Student: The target is a DUF2218 domain-containing protein from Frigoribacterium: MIAMSALVRPTAGIRPVRQLEQSLRRDYESVPVTPHRFLVRFADGPVLITDELGSLRVDVVVSDERAARHFEDSFRTEIAVRLEEGSLDVSWSRPATVPQPLR
The starting binder is a nanobody, numbered sequentially along its chain: EVQLVESGGGVVQPGGSLRLSCAASGFTFSYRAMHWVRQAPGKGPEWVSSISGGGDSTLYADSVKGRFTISRDNSKNTLYLQMNSLRPEDTALYYCARTLSAFLSADPKPIRIDYSSQGTLVTVSS

Computed backbone of the complex, before any changes:
């Protein structure tokens, strides 16, 4: 099991971040956790989205390195098909701890 | 240019097996969830099975669970449907389709197909 995290930041204005958040809520089942956090239910498993005042934090647990690669590529595709190229900056990391809703 | 070319259809007896293939070109295959859809004579389209872009998640219609297996080989840009224990009601035109996203929703939702193949006929009769 591998914990993965992304920080999604706007490159100019906050609008693309809001557009991504809204499209995820629209296109997939989501479950509220707190006013600023929700789970998106993919068939692969839940993904935690946290609104961090102009950025989104994305947290997921995947089975192995292959699944990690596919998640990164798939998430990049979600952005590419919905938003103008270069409007968001996405940085990935491997946190040591798993957020409570994903345990 | 996007292409989806299926093969492997034919005539089989009830209880038989067939394996359908769908060769993809003109796009990044692993970025797209893929689907099998069938249309029986005189009926509308019926979703059969789906697989995520990475292949980690699969979904099946209740009518085919336990008999059909969807798979993909992203190194060969090929989608597969292994059909076992075939029944006369499985007779249909089978086609493959892609959607915009690599992800599948956990809940049943309408599939938004953006490209589909022409189809291959599967006939199950004695």
């Amino acid at each position: 099991m591998i914990a993965m995290s992304a920080l999604v930041r706007p490159t100019a204005g906050i609008r693309p971040v809001r557009q991504l958040e809204q499209s995820l809520r629209r296109d997939y089942e989501s479950v509220p956790v707190t006013p600023h956090r929700f789970l998106v239910r993919f068939a692969d498993g839940p993904v935690l989205i946290t609104d961090e005042l102009g950025s989104l934090r994305v947290d997921v647990v995947v089975s192995d390195e292959r699944a990690a690669r596919h998640f990164e590529d798939s998430f990049r595709t979600e952005i590419a098909v919905r938003l103008e190229e270069g409007s968001l900056d996405v940085s990935w990391s491997r946190p040591a701890t798993v957020p409570q809703p994903l345990r | 240019e996007v292409q989806l070319v299926e093969s492997g259809g034919g005539v089989v007896q009830p209880g038989g097996s067939l394996r359908l293939s769908c060769a993809a070109s003109g796009f990044t295959f692993s970025y797209r969830a893929m689907h099998w859809v069938r249309q029986a004579p005189g009926k509308g389209p019926e979703w059969v099975s789906s697989i995520s872009g990475g292949g980690d998640s699969t979904l099946y219609a209740d009518s085919v669970k336990g008999r059909f297996t969807i798979s993909r080989d992203n190194s060969k840009n090929t989608l597969y449907l292994q059909m076992n224990s075939l029944r006369p009601e499985d007779t249909a035109l089978y086609y493959c389709a892609r959607t915009l996203s690599a992800f599948l929703s956990a809940d049943p939702k309408p599939i938004r197909i953006d490209y589909s193949s022409q189809g291959t006929l599967v006939t199950v009769s004695s």
Where do they meet?

Tutor: The target offers helical residues, including Tyr28 and a stretch from His70 to Arg82, beside a strand and loop running from Arg41 to Asp44. The binder's Phe103 sits among target Tyr28, Phe42, Phe71 and Phe75, while its Leu104 and Ala106 pair backbone to backbone with target Ala43 and Arg41. All structures and outcomes here are computed, not measured.

Student: True or false: S57E, A106G and K109R would cost the binder some binding.

Tutor: True, predicted binding drops, and the start remains the working design. This mutant cannot be placed reliably. Binder Ser57 normally hydrogen-bonds to target Asp44, which glutamate may repel. Glycine may loosen the pairing with target Arg41, and arginine may disturb the lysine's contact with target Tyr28.

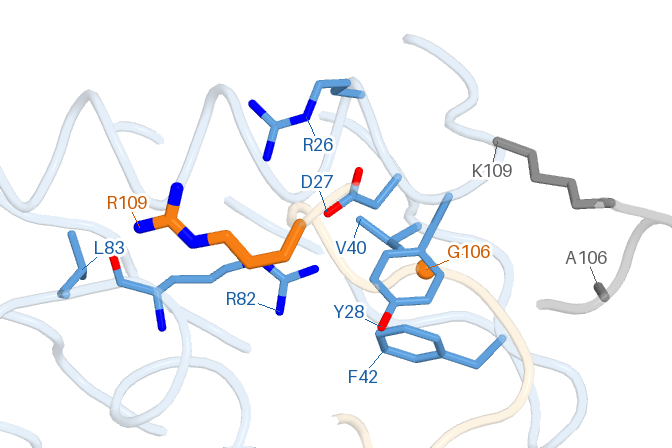
K109R and A106G are laid onto the starting pose, with old side chains gray, new ones orange, and target residues, including Tyr28 and Phe42, blue. Each close-up shows one of several predicted models, with close polar atoms joined by dashes; the description keeps to bonds found in a majority of the models.

Student: Is the S52D, A102V and P110F mutant a gain or a loss?

Tutor: A large predicted gain, making it the working design. Binder Val102 extends alanine's contact with target Ser74 to Thr77 and Glu78. The binder's Phe110 reaches target Tyr28 and Glu29, where proline has no lasting contact, and its Asp52 hydrogen-bonds to target His70 despite the nearby negative charge of target Asp44. Fuller packing probably helps, though no single replacement can take the credit.

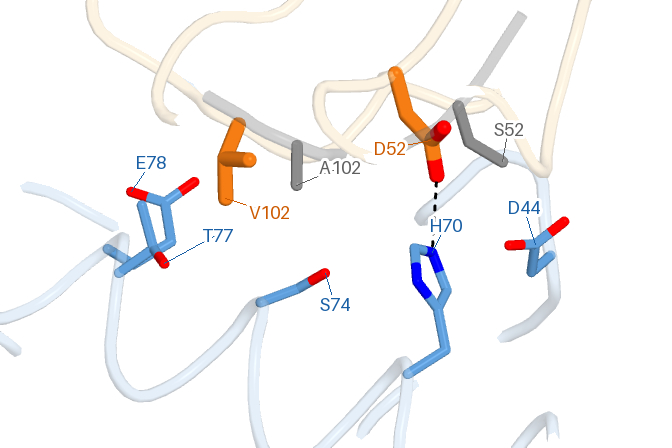
A102V and S52D appear with target Asp44, His70, Ser74, Thr77 and Glu78.

Student: If D56G and S105P were made, would binding suffer?

Tutor: No, it is predicted to improve, and both carry forward. The contacts don't explain why: binder Gly56 gives up a hydrogen bond to target His70, and Pro105, like the serine it replaces, only grazes the target. Proline may stiffen the binding loop in a useful shape.

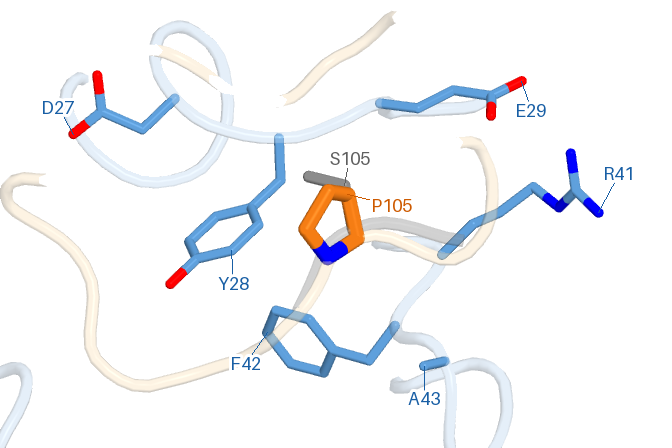
S105P appears with target Tyr28, Arg41, Phe42 and Ala43.

Student: Are S57A, D107Y and F110K bad news for binding?

Tutor: Yes, predicted binding suffers badly. Binder Ala57 lacks the hydroxyl that bonds to target Asp44, and binder Phe103 loses its backbone hydrogen bond to target Tyr28. The new tyrosine and lysine both lie against target Glu29, but apparently cannot compensate.

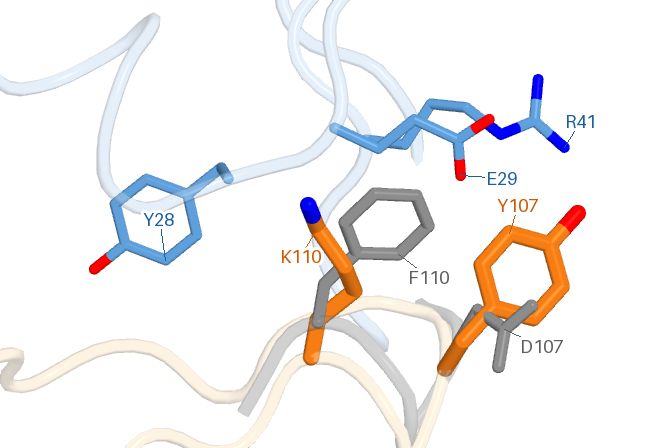
D107Y and F110K appear with target Tyr28, Glu29 and Arg41.

Student: With S101N, V102A and D107L, is binding tightened or loosened?

Tutor: Greatly loosened, by the prediction. Binder Asn101 trades serine's hydrogen bond to target Tyr28 for one to Arg82, and binder Phe103 also loses its backbone bond to that tyrosine. Alanine gives up packing against target Ser74 and Glu78. These losses seem to outweigh removing a negative charge beside target Glu29.

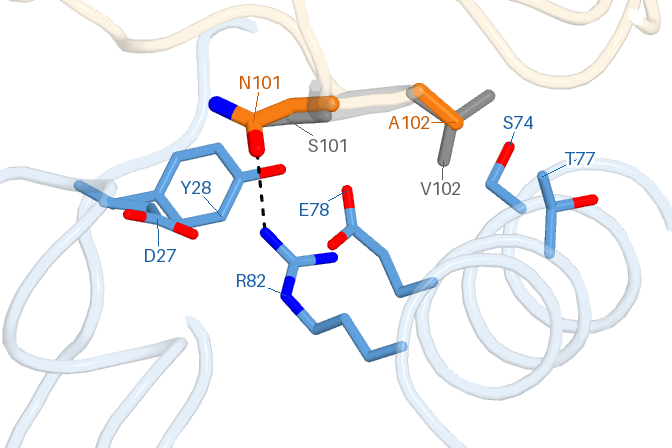
V102A and S101N appear with target Tyr28, Ser74, Glu78 and Arg82.

Student: True or false: V102K, L104Y and F110N would cost some binding.

Tutor: True, the predicted loss is large, with no dependable bound arrangement. Lysine may fit poorly where valine meets the target helix, tyrosine may strain the backbone pairing with target Ala43, and asparagine removes the ring resting on target Glu29.

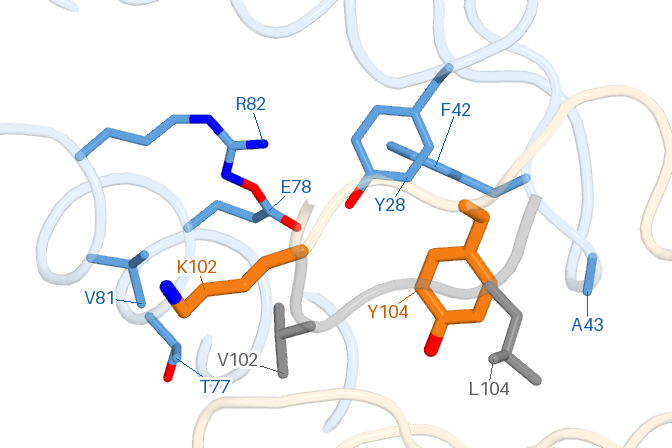
V102K and L104Y are laid onto the working design's pose, near target Ala43, Thr77 and Glu78.

Student: In your view, is V102Y with A106W a gain or a loss?

Tutor: A predicted loss. Binder Tyr102 keeps valine's partners, and binder Trp106 keeps its backbone bond to target Arg41 while adding contact with Ala43. However, binder Asp52 loses its hydrogen bond to target His70, so the bulkier rings may shift the fit.

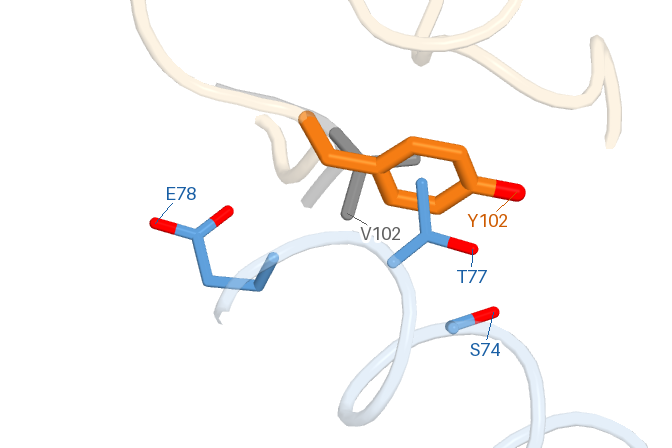
V102Y appears with target Ser74, Thr77 and Glu78.

Student: If S101E, F103V and R112Y were made, would binding suffer?

Tutor: Yes, severely, in the prediction. The binder sits differently, with its positions 101 and 103 disengaged and its Tyr112 hydrogen-bonding to target Arg18 and Glu21. Valine is probably too short for the aromatic pocket, and glutamate may be repelled by target Glu78.

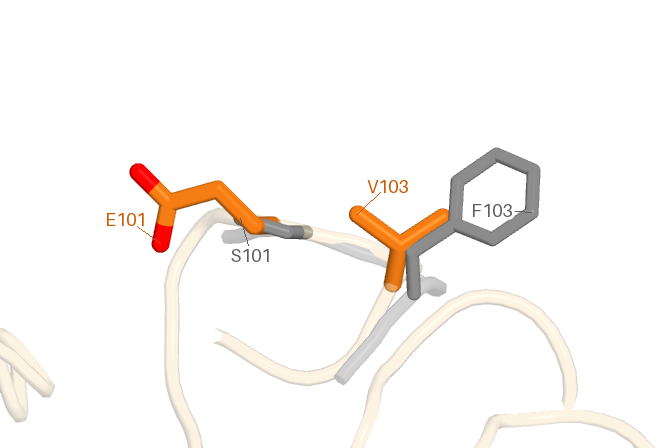
F103V and S101E are shown with the working design laid onto the mutant's pose.

Student: Are L59I, S101D and F103P bad news?

Tutor: Yes, modelled binding falls sharply, and the binder again shifts. Its position 59 leaves target Ala43, 101 leaves target Tyr28, and 103 leaves the pocket. Proline lacks both phenylalanine's reach and a backbone NH, while aspartate brings negative charge toward an acidic surface; either could be responsible.

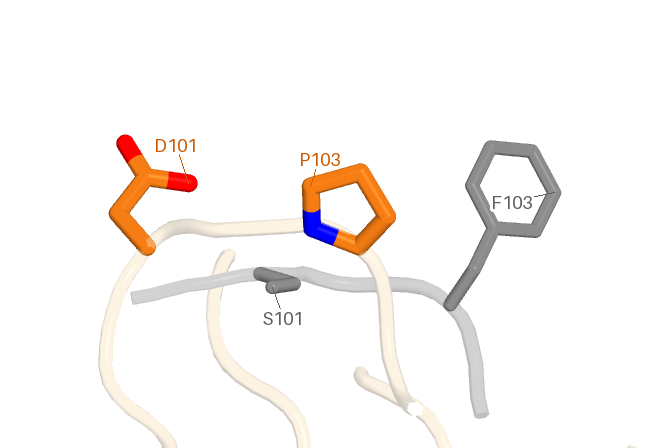
F103P and S101D are shown with the working design laid onto the mutant's pose.

Student: With S101W, V102K and F110R, is binding tightened or loosened?

Tutor: Much loosened, as computed, and the mutant's placement is uncertain. Tryptophan may crowd the spot where binder Ser101 bonds to target Tyr28. Two added positive charges might seem suited to target Glu78 and Glu29, but they replace side chains that already lie against those residues.

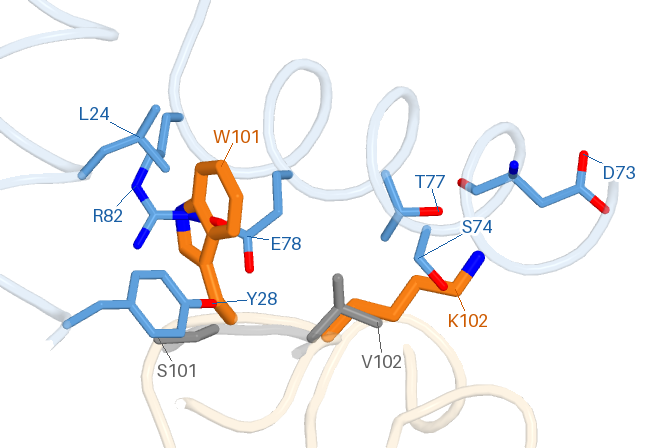
S101W and V102K are laid onto the working design's pose, near target Tyr28, Ser74 and Glu78.

Student: True or false: Y31W and D107R would cost some binding.

Tutor: False; predicted binding is about the same, so the working design stands. Binder Trp31 covers target Thr77, Ala80 and Val81, as tyrosine does. Binder Arg107 turns a like-charge pairing with target Glu29 into a salt bridge, which may be worth little if exposed to water.

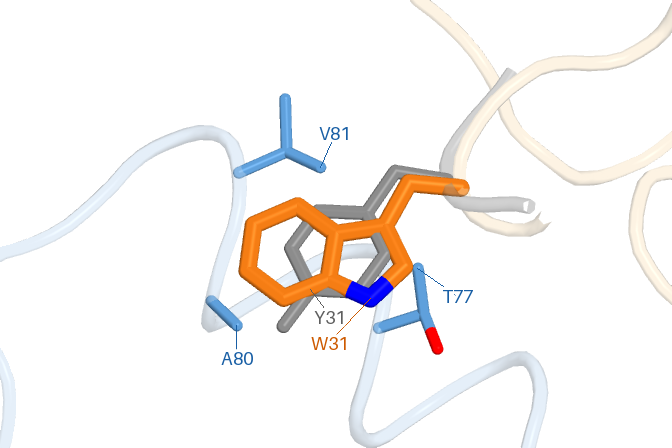
Y31W appears with target Thr77, Ala80 and Val81.

Student: Is the Y31R, F103W and F110V mutant a gain or a loss?

Tutor: A large predicted loss, with no trustworthy structure of the complex. Tryptophan may overfill the pocket holding binder Phe103. The other replacements also take rings away from target Val81 and Glu29, so the cause stays open.

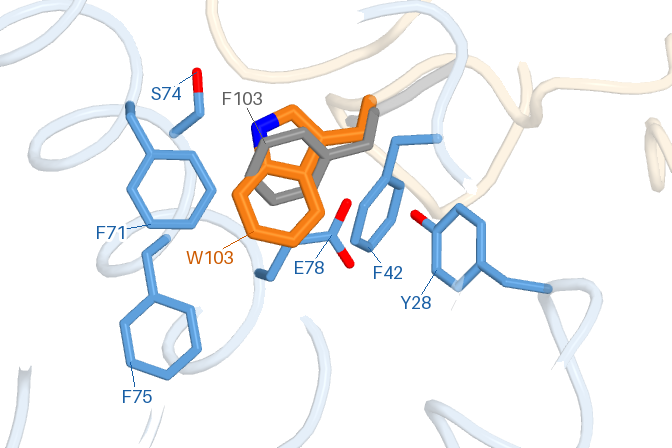
F103W appears with target Tyr28, Phe42, Phe71 and Phe75.

Student: If L100Q, F103L and I113F were made, would binding suffer?

Tutor: No, predicted binding improves, and this becomes the working design. Binder Leu103 no longer reaches target Phe71 or Phe75, but keeps Tyr28, Phe42, Ser74 and Glu78, along with its backbone hydrogen bonds. Binder Pro105 now rests on target Tyr28, so the loop may settle better. The contacts don't fully explain the gain: binder Gln100 gives up packing on target Val81, and binder Phe113 makes no lasting contact.

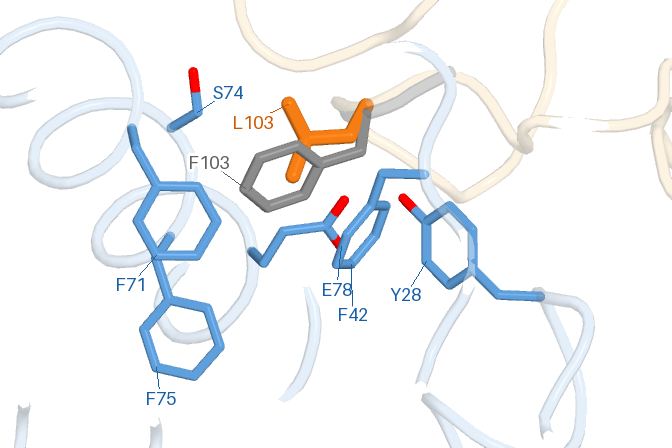
F103L appears with target Tyr28, Phe42, Phe71, Ser74, Phe75 and Glu78.

Student: Are G53A, S57T and L104I bad news?

Tutor: No, the prediction is neutral, and they are not kept. Binder Thr57 preserves the hydrogen bond to target Asp44, and binder Ile104 the backbone bond to target Ala43, each adding some packing. Binder Ala53 stays clear of the target. Losses elsewhere, including binder Ser101's bond to target Arg82, may cancel the additions.

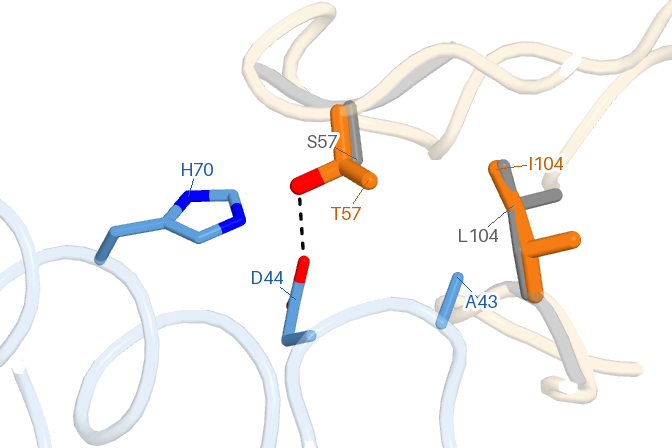
L104I and S57T appear with target Ala43, Asp44 and His70.

Student: With Y31N, P105V and F110Y, is binding tightened or loosened?

Tutor: Loosened, by the prediction. All three positions keep their target partners, so the contacts offer little explanation. Valine may restrain the loop less than proline, and asparagine may cover target Thr77 and Val81 less well than tyrosine.

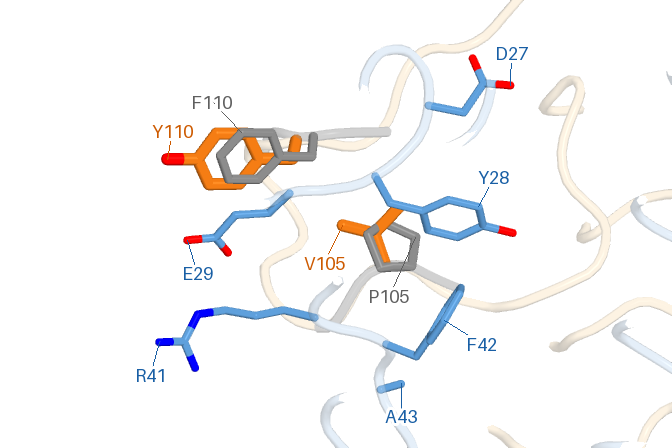
P105V and F110Y appear with target Tyr28, Glu29 and Arg41.

Student: True or false: Y31N, L103H and P105Q would cost some binding.

Tutor: True, predicted binding falls despite new hydrogen bonds. Binder His103 bonds to target Ser74 and Glu78, and binder Gln105 to the backbone of target Asp27 and Glu29. Those bonds may not repay burying polar groups and losing proline's rigidity. The binder's Asp52 and Leu59 also lose their respective holds on target His70 and Ala43.

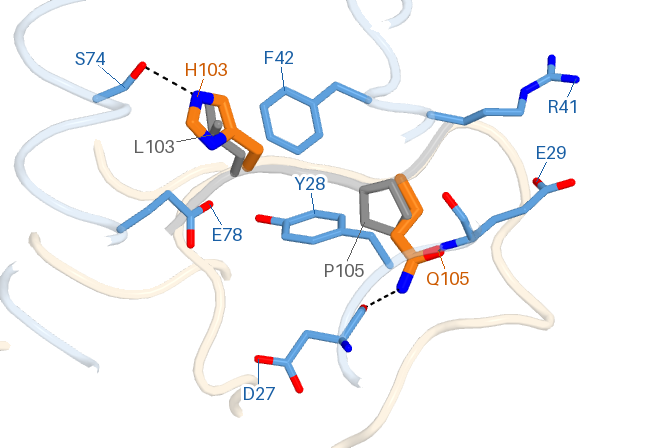
L103H and P105Q appear with target Asp27, Glu29, Ser74 and Glu78.

Student: Is L59R with L104Q a gain or a loss?

Tutor: A large predicted loss, which the contacts hardly explain. Binder Arg59 still touches target Ala43, and binder Gln104 keeps the backbone bond to it, although binder Ser101 loses its bond to target Arg82. The two leucines may provide a nonpolar surface or loop support that polar side chains cannot.

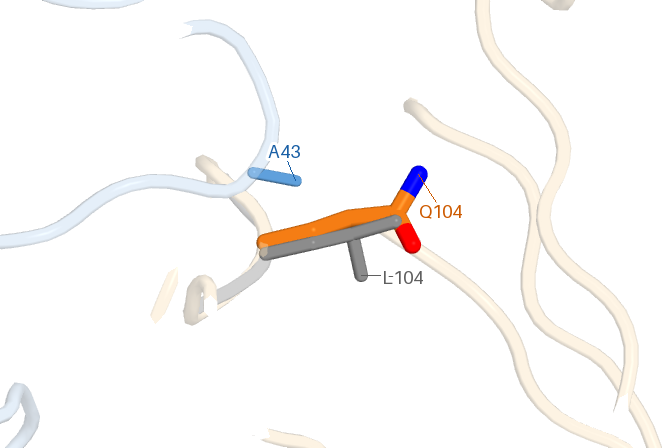
L104Q appears with target Ala43.

Student: Which design comes out best overall?

Tutor: The one carrying S52D, D56G, L100Q, A102V, F103L, S105P, P110F and I113F. Its predicted binding is far better than the start's, and its interface is modelled with confidence. Its sequence is: EVQLVESGGGVVQPGGSLRLSCAASGFTFSYRAMHWVRQAPGKGPEWVSSIDGGGGSTLYADSVKGRFTISRDNSKNTLYLQMNSLRPEDTALYYCARTQSVLLPADPKFIRFDYSSQGTLVTVSS

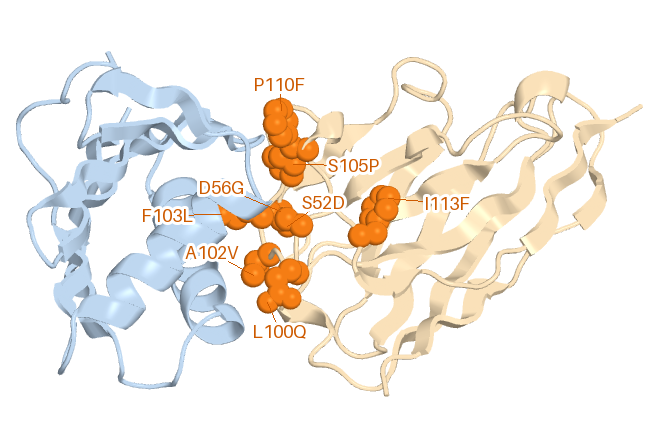
The whole complex shows the target in pale blue and the binder in pale orange, with side chains that differ from the start as orange spheres.

Student: What does this target want from a binder?

Tutor: The predictions favor an interface built on binder positions 101 to 106. That means a small hydroxyl, Ser101, bonding to target Tyr28 and Arg82; a compact nonpolar Val102 against the helix; and leucine or phenylalanine at 103, beside target Tyr28 and Phe42. Binder Pro105 appears to brace the loop, while leucine or isoleucine at 104 and alanine at 106 pair their backbones with target Ala43 and Arg41.

Around that loop, they favor rings at binder 31 and 110, Asp52 facing target His70, a hydroxyl at binder 57 for target Asp44, and leucine at binder 59.

They disfavor mutants with acidic or larger residues at binder 101, lysine or tyrosine at 102, valine, proline, histidine or tryptophan at 103, or polar residues at 59 and 104 together. Every mutant combines replacements, so each preference is an inference. Extra hydrogen bonds or a salt bridge do not ensure better predicted binding, and preserving the loop's fit seems to matter more.